# Side chains at the surface of a STAS/SEC14 domain

A phenylalanine on a β-strand of the target lies among nonpolar helix residues, with polar loops nearby. This site belongs to a STAS/SEC14 domain-containing protein from Pseudomonadota, and its designed partner is a 74-residue minibinder.

Target: MDAIYKVEVDPVGNIVRHYLAGFFEPTDVEAYIAARNAAHDKLTCGPNEHVTLVDVRDMKIQQQDIVKAFGGVLADSRHRSRKLAFVVALSLARMQLLRATSSRDAQYFTDPDKAEAWLMAAGDDEAGADAHSGEPQSRVA

Starting binder: SNDAIAFAFMQLLMLLMEKGLLSKKAIDYVLSGEFDAGSKKSLEKFLEITKDSVKGDKQAQEQFDYFKELVEAQ

All structures and outcomes here are computational predictions, not measurements. Each variant mutates the incumbent, the best binder so far, which stays in place unless a mutation is carried forward.

## 1. Leu31→Met

Relative to the incumbent, Leu31→Met gives an about equivalent predicted binder. Both side chains reach from binder helix 2 to the target's Gln96 and Leu97, so this spot seems to accept either nonpolar shape. Leucine stays.

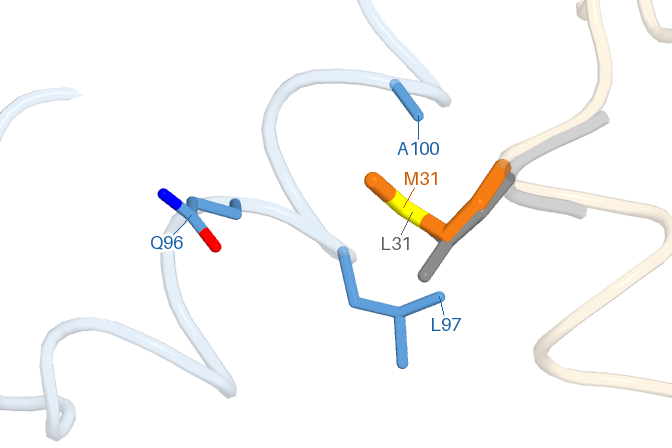
Leu31→Met beside target Gln96, Leu97 and Ala100, with the old side chain gray, the new one orange and target residues blue. In every panel, a dashed line is a polar contact in that particular model; only those that persist from model to model count as bonds in the text.

## 2. Ala6→Thr

With Ala6→Thr in helix 1, predicted affinity is lower. Alanine grazes the target's Tyr108, whereas threonine rests against it and makes a backbone hydrogen bond. However, binder Gln63 loses its bond to the backbone of target Gln62, suggesting that local gains can cost contacts elsewhere.

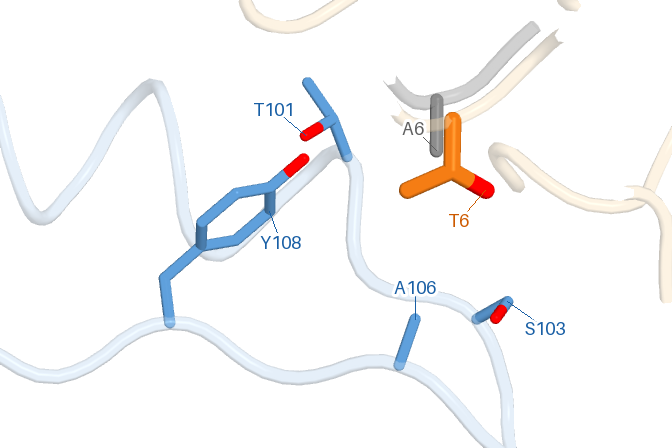
Ala6→Thr with target Thr101, Ser103, Ala106 and Tyr108.

## 3. Met14→Ser

The Met14→Ser variant's affinity is estimated to be far below the incumbent's. This helix 1 methionine only brushes the target's Ile61 and Leu90, yet with serine no reliable binding arrangement emerges. Its nonpolar bulk may support the interface or the binder's own fold.

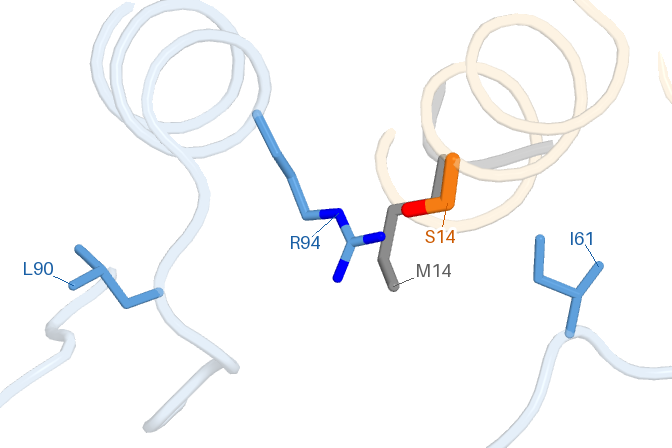
Met14→Ser with target Ile61, Leu90 and Arg94.

## 4. Ile27→Leu

Under Ile27→Leu, interaction with the target is predicted to be strongly disfavoured. Leucine makes fuller contact from helix 2 with the target's Leu97, which isoleucine only skims. The contacts do not explain the loss.

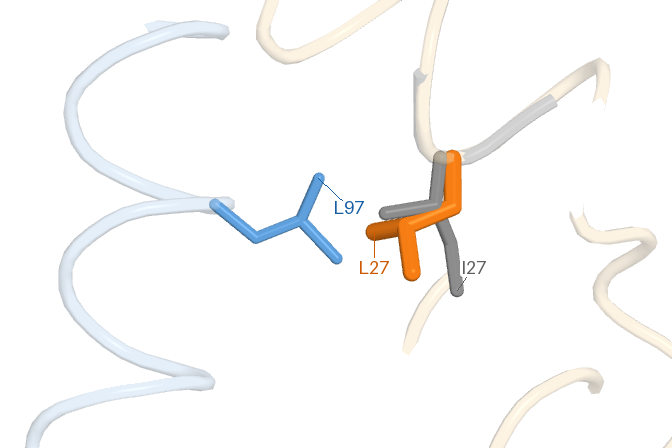
Ile27→Leu with target Leu97.

## 5. Gln63→Lys

For the binder's Gln63→Lys, predicted binding goes up, and the mutation is carried forward. This helix 4 position keeps its hydrogen bond to the backbone of target Gln62 and its contact with target Gln64, and now also hydrogen-bonds to Gln64. A long, flexible donor plausibly suits this polar patch.

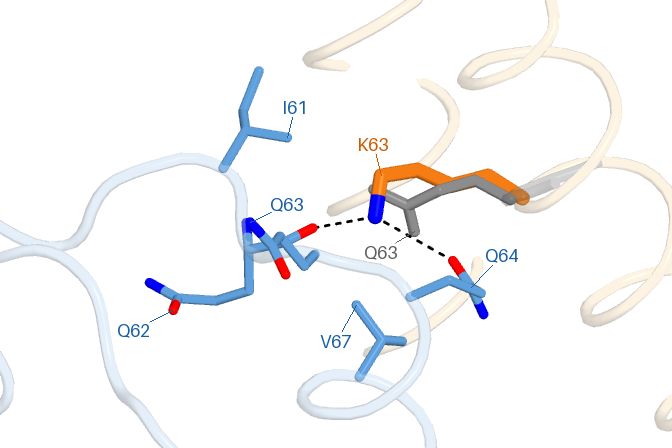
Binder Gln63→Lys with target Ile61, Gln62, Gln63, Gln64 and Val67.

## 6. Gln59→Arg

Gln59→Arg makes a better predicted binder than the incumbent and joins Lys63 in the design. Glutamine, in helix 4, lightly touches the target's Ile61, while arginine also brushes target Gln62. Longer reach or positive charge may help, but such faint contacts leave the cause open.

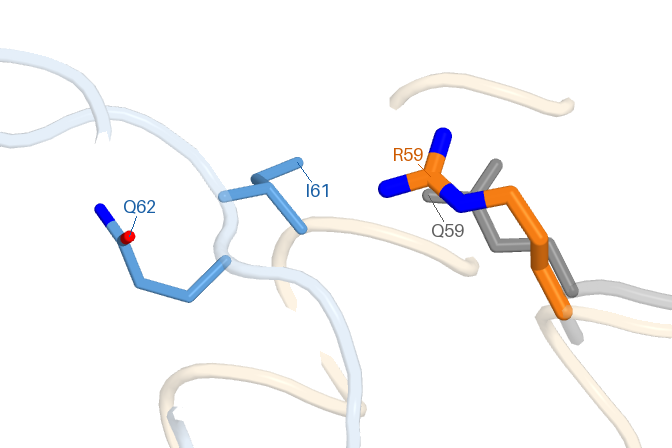
Gln59→Arg with target Ile61 and Gln62.

## 7. Leu13→Gln

Once Leu13→Gln is in helix 1, affinity is expected to be lower. Leucine sits at the fringe of the target's Leu98 and Thr101, and glutamine adds only a glancing contact with target Leu97. An amide is probably poorly compensated in these largely nonpolar surroundings.

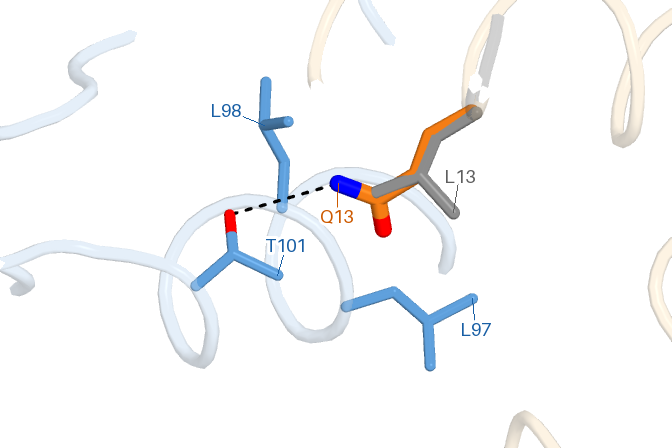
Leu13→Gln with target Leu97, Leu98 and Thr101.

## 8. Ala6→Trp

The estimated affinity of Ala6→Trp falls below the incumbent's. Alanine's backbone hydrogen bond to target Tyr108, present in this incumbent, gives way to ring contacts with target Phe86, Val88 and Tyr108. The binder shifts, and its Phe7, Phe9 and Met10 lose target Phe86, Thr101 and Leu98, respectively. Together with threonine, this suggests that position 6 has little spare room.

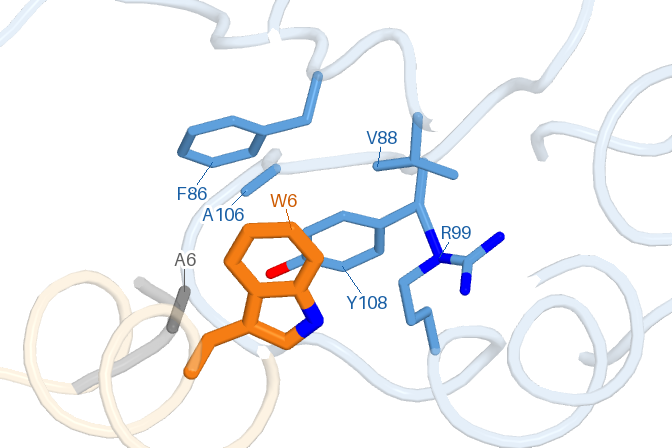
Ala6→Trp with target Phe86, Val88, Arg99, Ala106 and Tyr108.

## 9. Lys63→His

Under Lys63→His, the modelled interaction is essentially unaffected, and lysine stays. Histidine keeps the bond to the backbone of target Gln62 and still touches target Gln64, without hydrogen-bonding to it. That bond therefore looks dispensable, perhaps offset by a new one from binder Arg59 to the backbone of target Ile61.

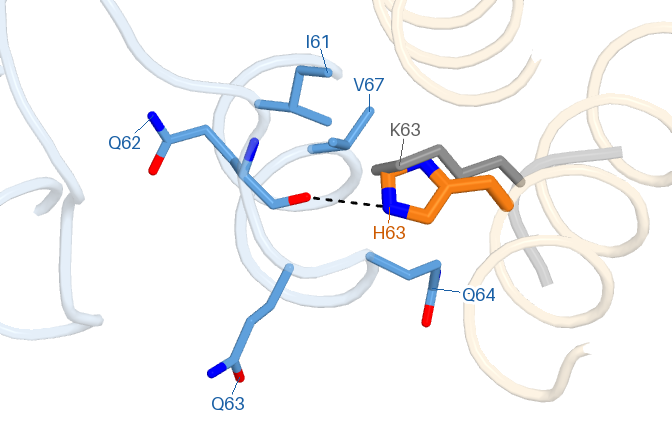
Lys63→His with target Ile61, Gln62, Gln63, Gln64 and Val67.

## 10. Leu22→Arg

With Leu22→Arg, predicted binding drops sharply. This loop leucine grazes the target's Leu97, but arginine finds no lasting partner on the target. The binder moves, and its Asp3, Ala6 and Phe7 lose contacts with target strands. The charge may disturb the binder's own nonpolar packing.

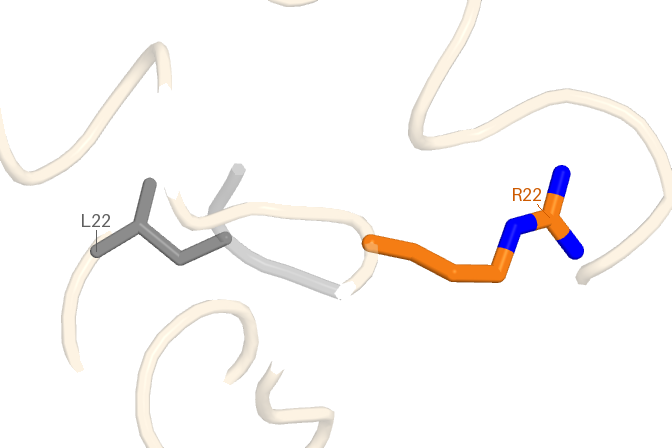
Leu22→Arg, with the old binder superimposed on the new pose and no target residue near enough to draw.

## 11. Tyr66→Phe

Tyr66→Phe yields a poorer predicted binder than the incumbent. Either ring, in helix 4, lies against the target's Gln64, Val67 and Lys68. Elsewhere, binder Phe7, Met10 and Glu62 lose target Met59, Val56 and Gln64, respectively. The hydroxyl may help seat the binder, although no hydrogen bond to the target accounts for this.

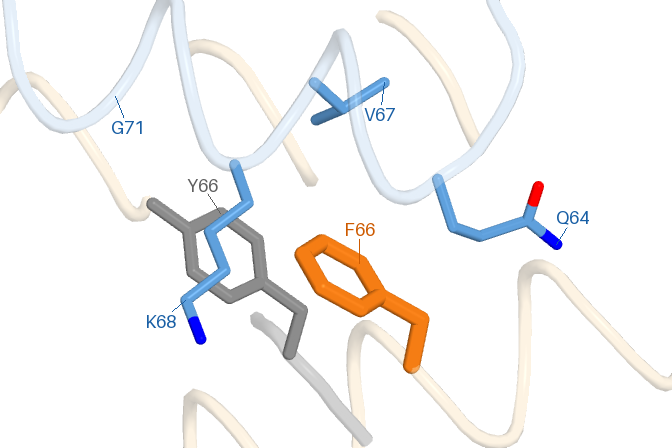
Tyr66→Phe with target Gln64, Val67, Lys68 and Gly71.

## 12. Ser1→Met

Once Ser1→Met is introduced, computed affinity is lower. The terminal serine rests on the target's Ala75, whereas methionine leaves it and just reaches target Ser103. Binder Phe7 also loses target Phe86. A small polar residue seems to settle this end of the chain better.

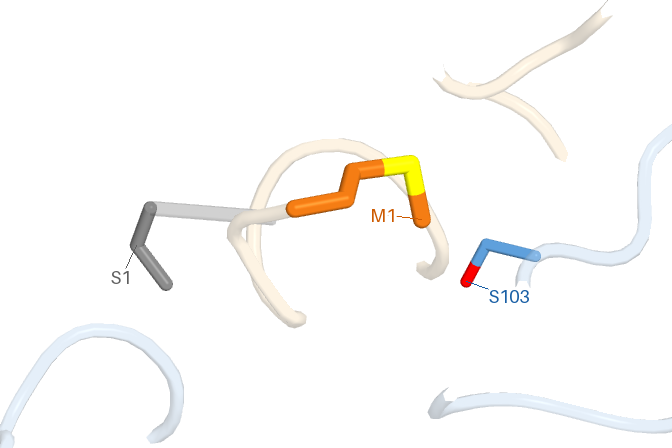
Ser1→Met near target Ser103, with the old binder superimposed on the new pose.

## 13. Ala4→Leu

Affinity for Ala4→Leu is estimated to be much lower than the incumbent's. Alanine, in helix 1, faces the target's Gly71, whose lack of a side chain lets helices approach closely. Leucine also reaches target Leu74 but probably acts as a wedge: binder Ala6 loses its bond to target Tyr108, and binder Phe7 loses target Phe86.

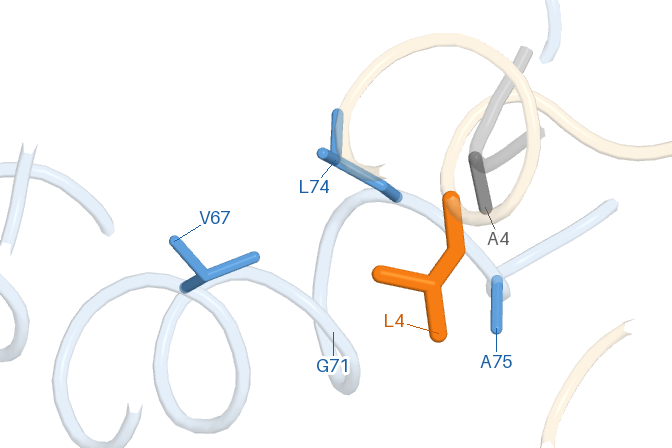
Ala4→Leu with target Val67, Gly71, Leu74 and Ala75.

## 14. Gln11→Tyr

Under Gln11→Tyr, the predicted interaction is heavily disfavoured. Like glutamine, tyrosine in this helix 1 position touches target Val67 and bonds to the backbone of target Gln62. It adds a bond to the target's Lys60 backbone and contacts with Ile61 and Gln62. Yet binder Phe7 loses target Met59 and Val67, and binder Met10 loses target Val56, so the ring may crowd out its neighbours.

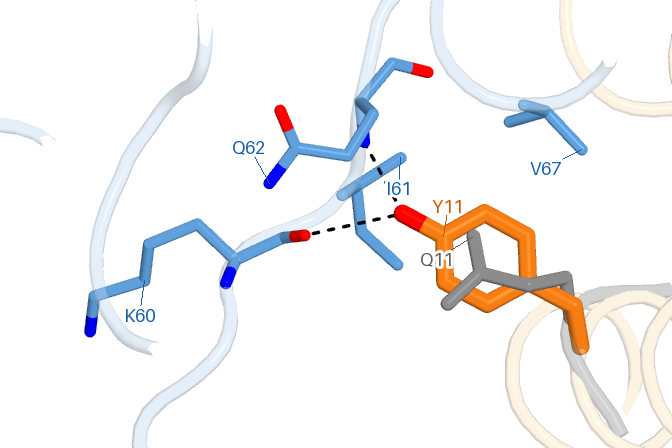
Gln11→Tyr with target Lys60, Ile61, Gln62 and Val67.

## 15. Asp3→Ala

With Asp3→Ala, predicted binding stays about level, and aspartate remains. Near the start of helix 1, aspartate touches the target's Leu74 and Leu84, while alanine keeps only Leu74. The carboxylate apparently contributes little net benefit beside these nonpolar residues.

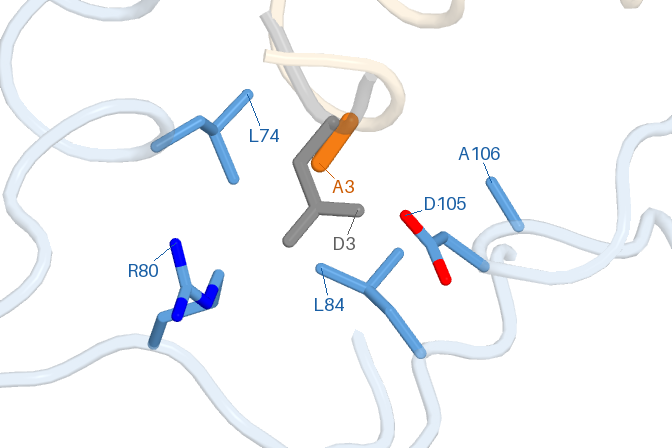
Asp3→Ala with target Leu74, Arg80, Leu84, Asp105 and Ala106.

## 16. Asp3→Tyr

Relative to the incumbent, Asp3→Tyr makes a better predicted binder, and it is carried forward. Tyrosine keeps aspartate's contacts with target Leu74 and Leu84 and extends to target Arg80, Asp105 and Ala106. It also hydrogen-bonds to the target backbone at Ser81, Arg82, Lys83 and Asp105. A ring with a polar tip seems to fill a pocket that aspartate and alanine leave open.

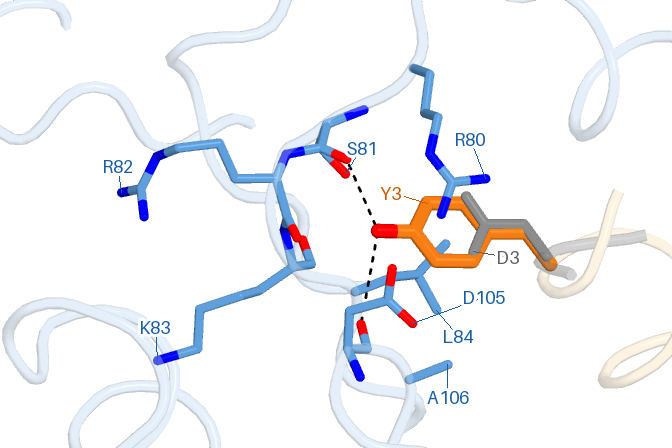
Asp3→Tyr with target Arg80, Ser81, Arg82, Lys83, Leu84, Asp105 and Ala106.

## 17. Phe7→Ile

With Phe7→Ile in helix 1, expected affinity is far lower. Phenylalanine spans the target's Met59, Val67, Phe70, Leu74 and Phe86, but isoleucine reaches only Phe70 and Leu74. Binder Ser1 also loses its hold on target Leu74 and Ala75. The shorter, branched side chain probably underfills this hydrophobic pocket.

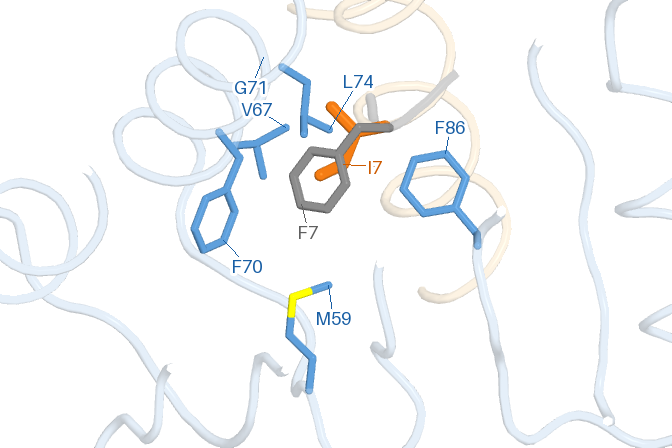
Phe7→Ile with target Met59, Val67, Phe70, Gly71, Leu74 and Phe86.

## What this target wants from a binder

The best design combines Gln63→Lys, Gln59→Arg and Asp3→Tyr. It is predicted to bind far better than the starting design, with a confidently modelled interface.

Final binder: SNYAIAFAFMQLLMLLMEKGLLSKKAIDYVLSGEFDAGSKKSLEKFLEITKDSVKGDKRAQEKFDYFKELVEAQ

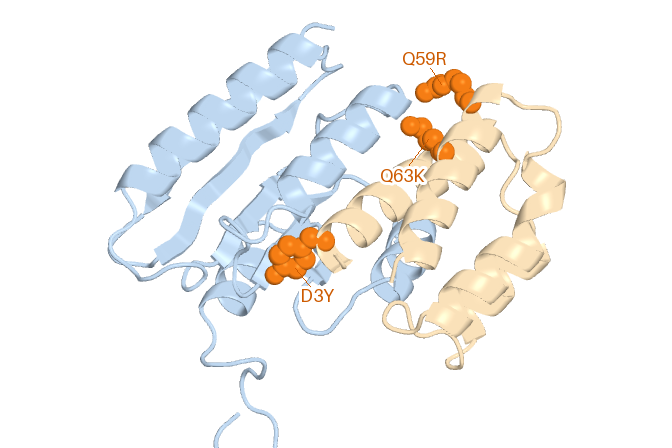
The final complex, with the target pale blue, the binder pale orange and side chains that differ from the start as orange spheres.

The predictions favour an interface built around binder helix 1. Phe7 fills the hydrophobic pocket at target Phe70 and Phe86, beside binder Met10, while Tyr3 combines ring packing with hydrogen bonds to the target backbone. Small residues are preferred at binder positions 1, 4 and 6, and glutamine is preferred over tyrosine at 11.

On helix 4, the predictions favour Arg59, lysine or histidine at 63, and Tyr66 with its hydroxyl, all facing the target stretch from Ile61 to Lys68. Binder Leu13, Met14, Leu22 and Ile27 are worth keeping despite their light contacts, and position 31 accepts leucine or methionine.

The changes to avoid, according to these models, are polar replacements at those nonpolar supporting positions, a smaller side chain at 7, and added bulk that gains local contacts while unseating the rest of helix 1.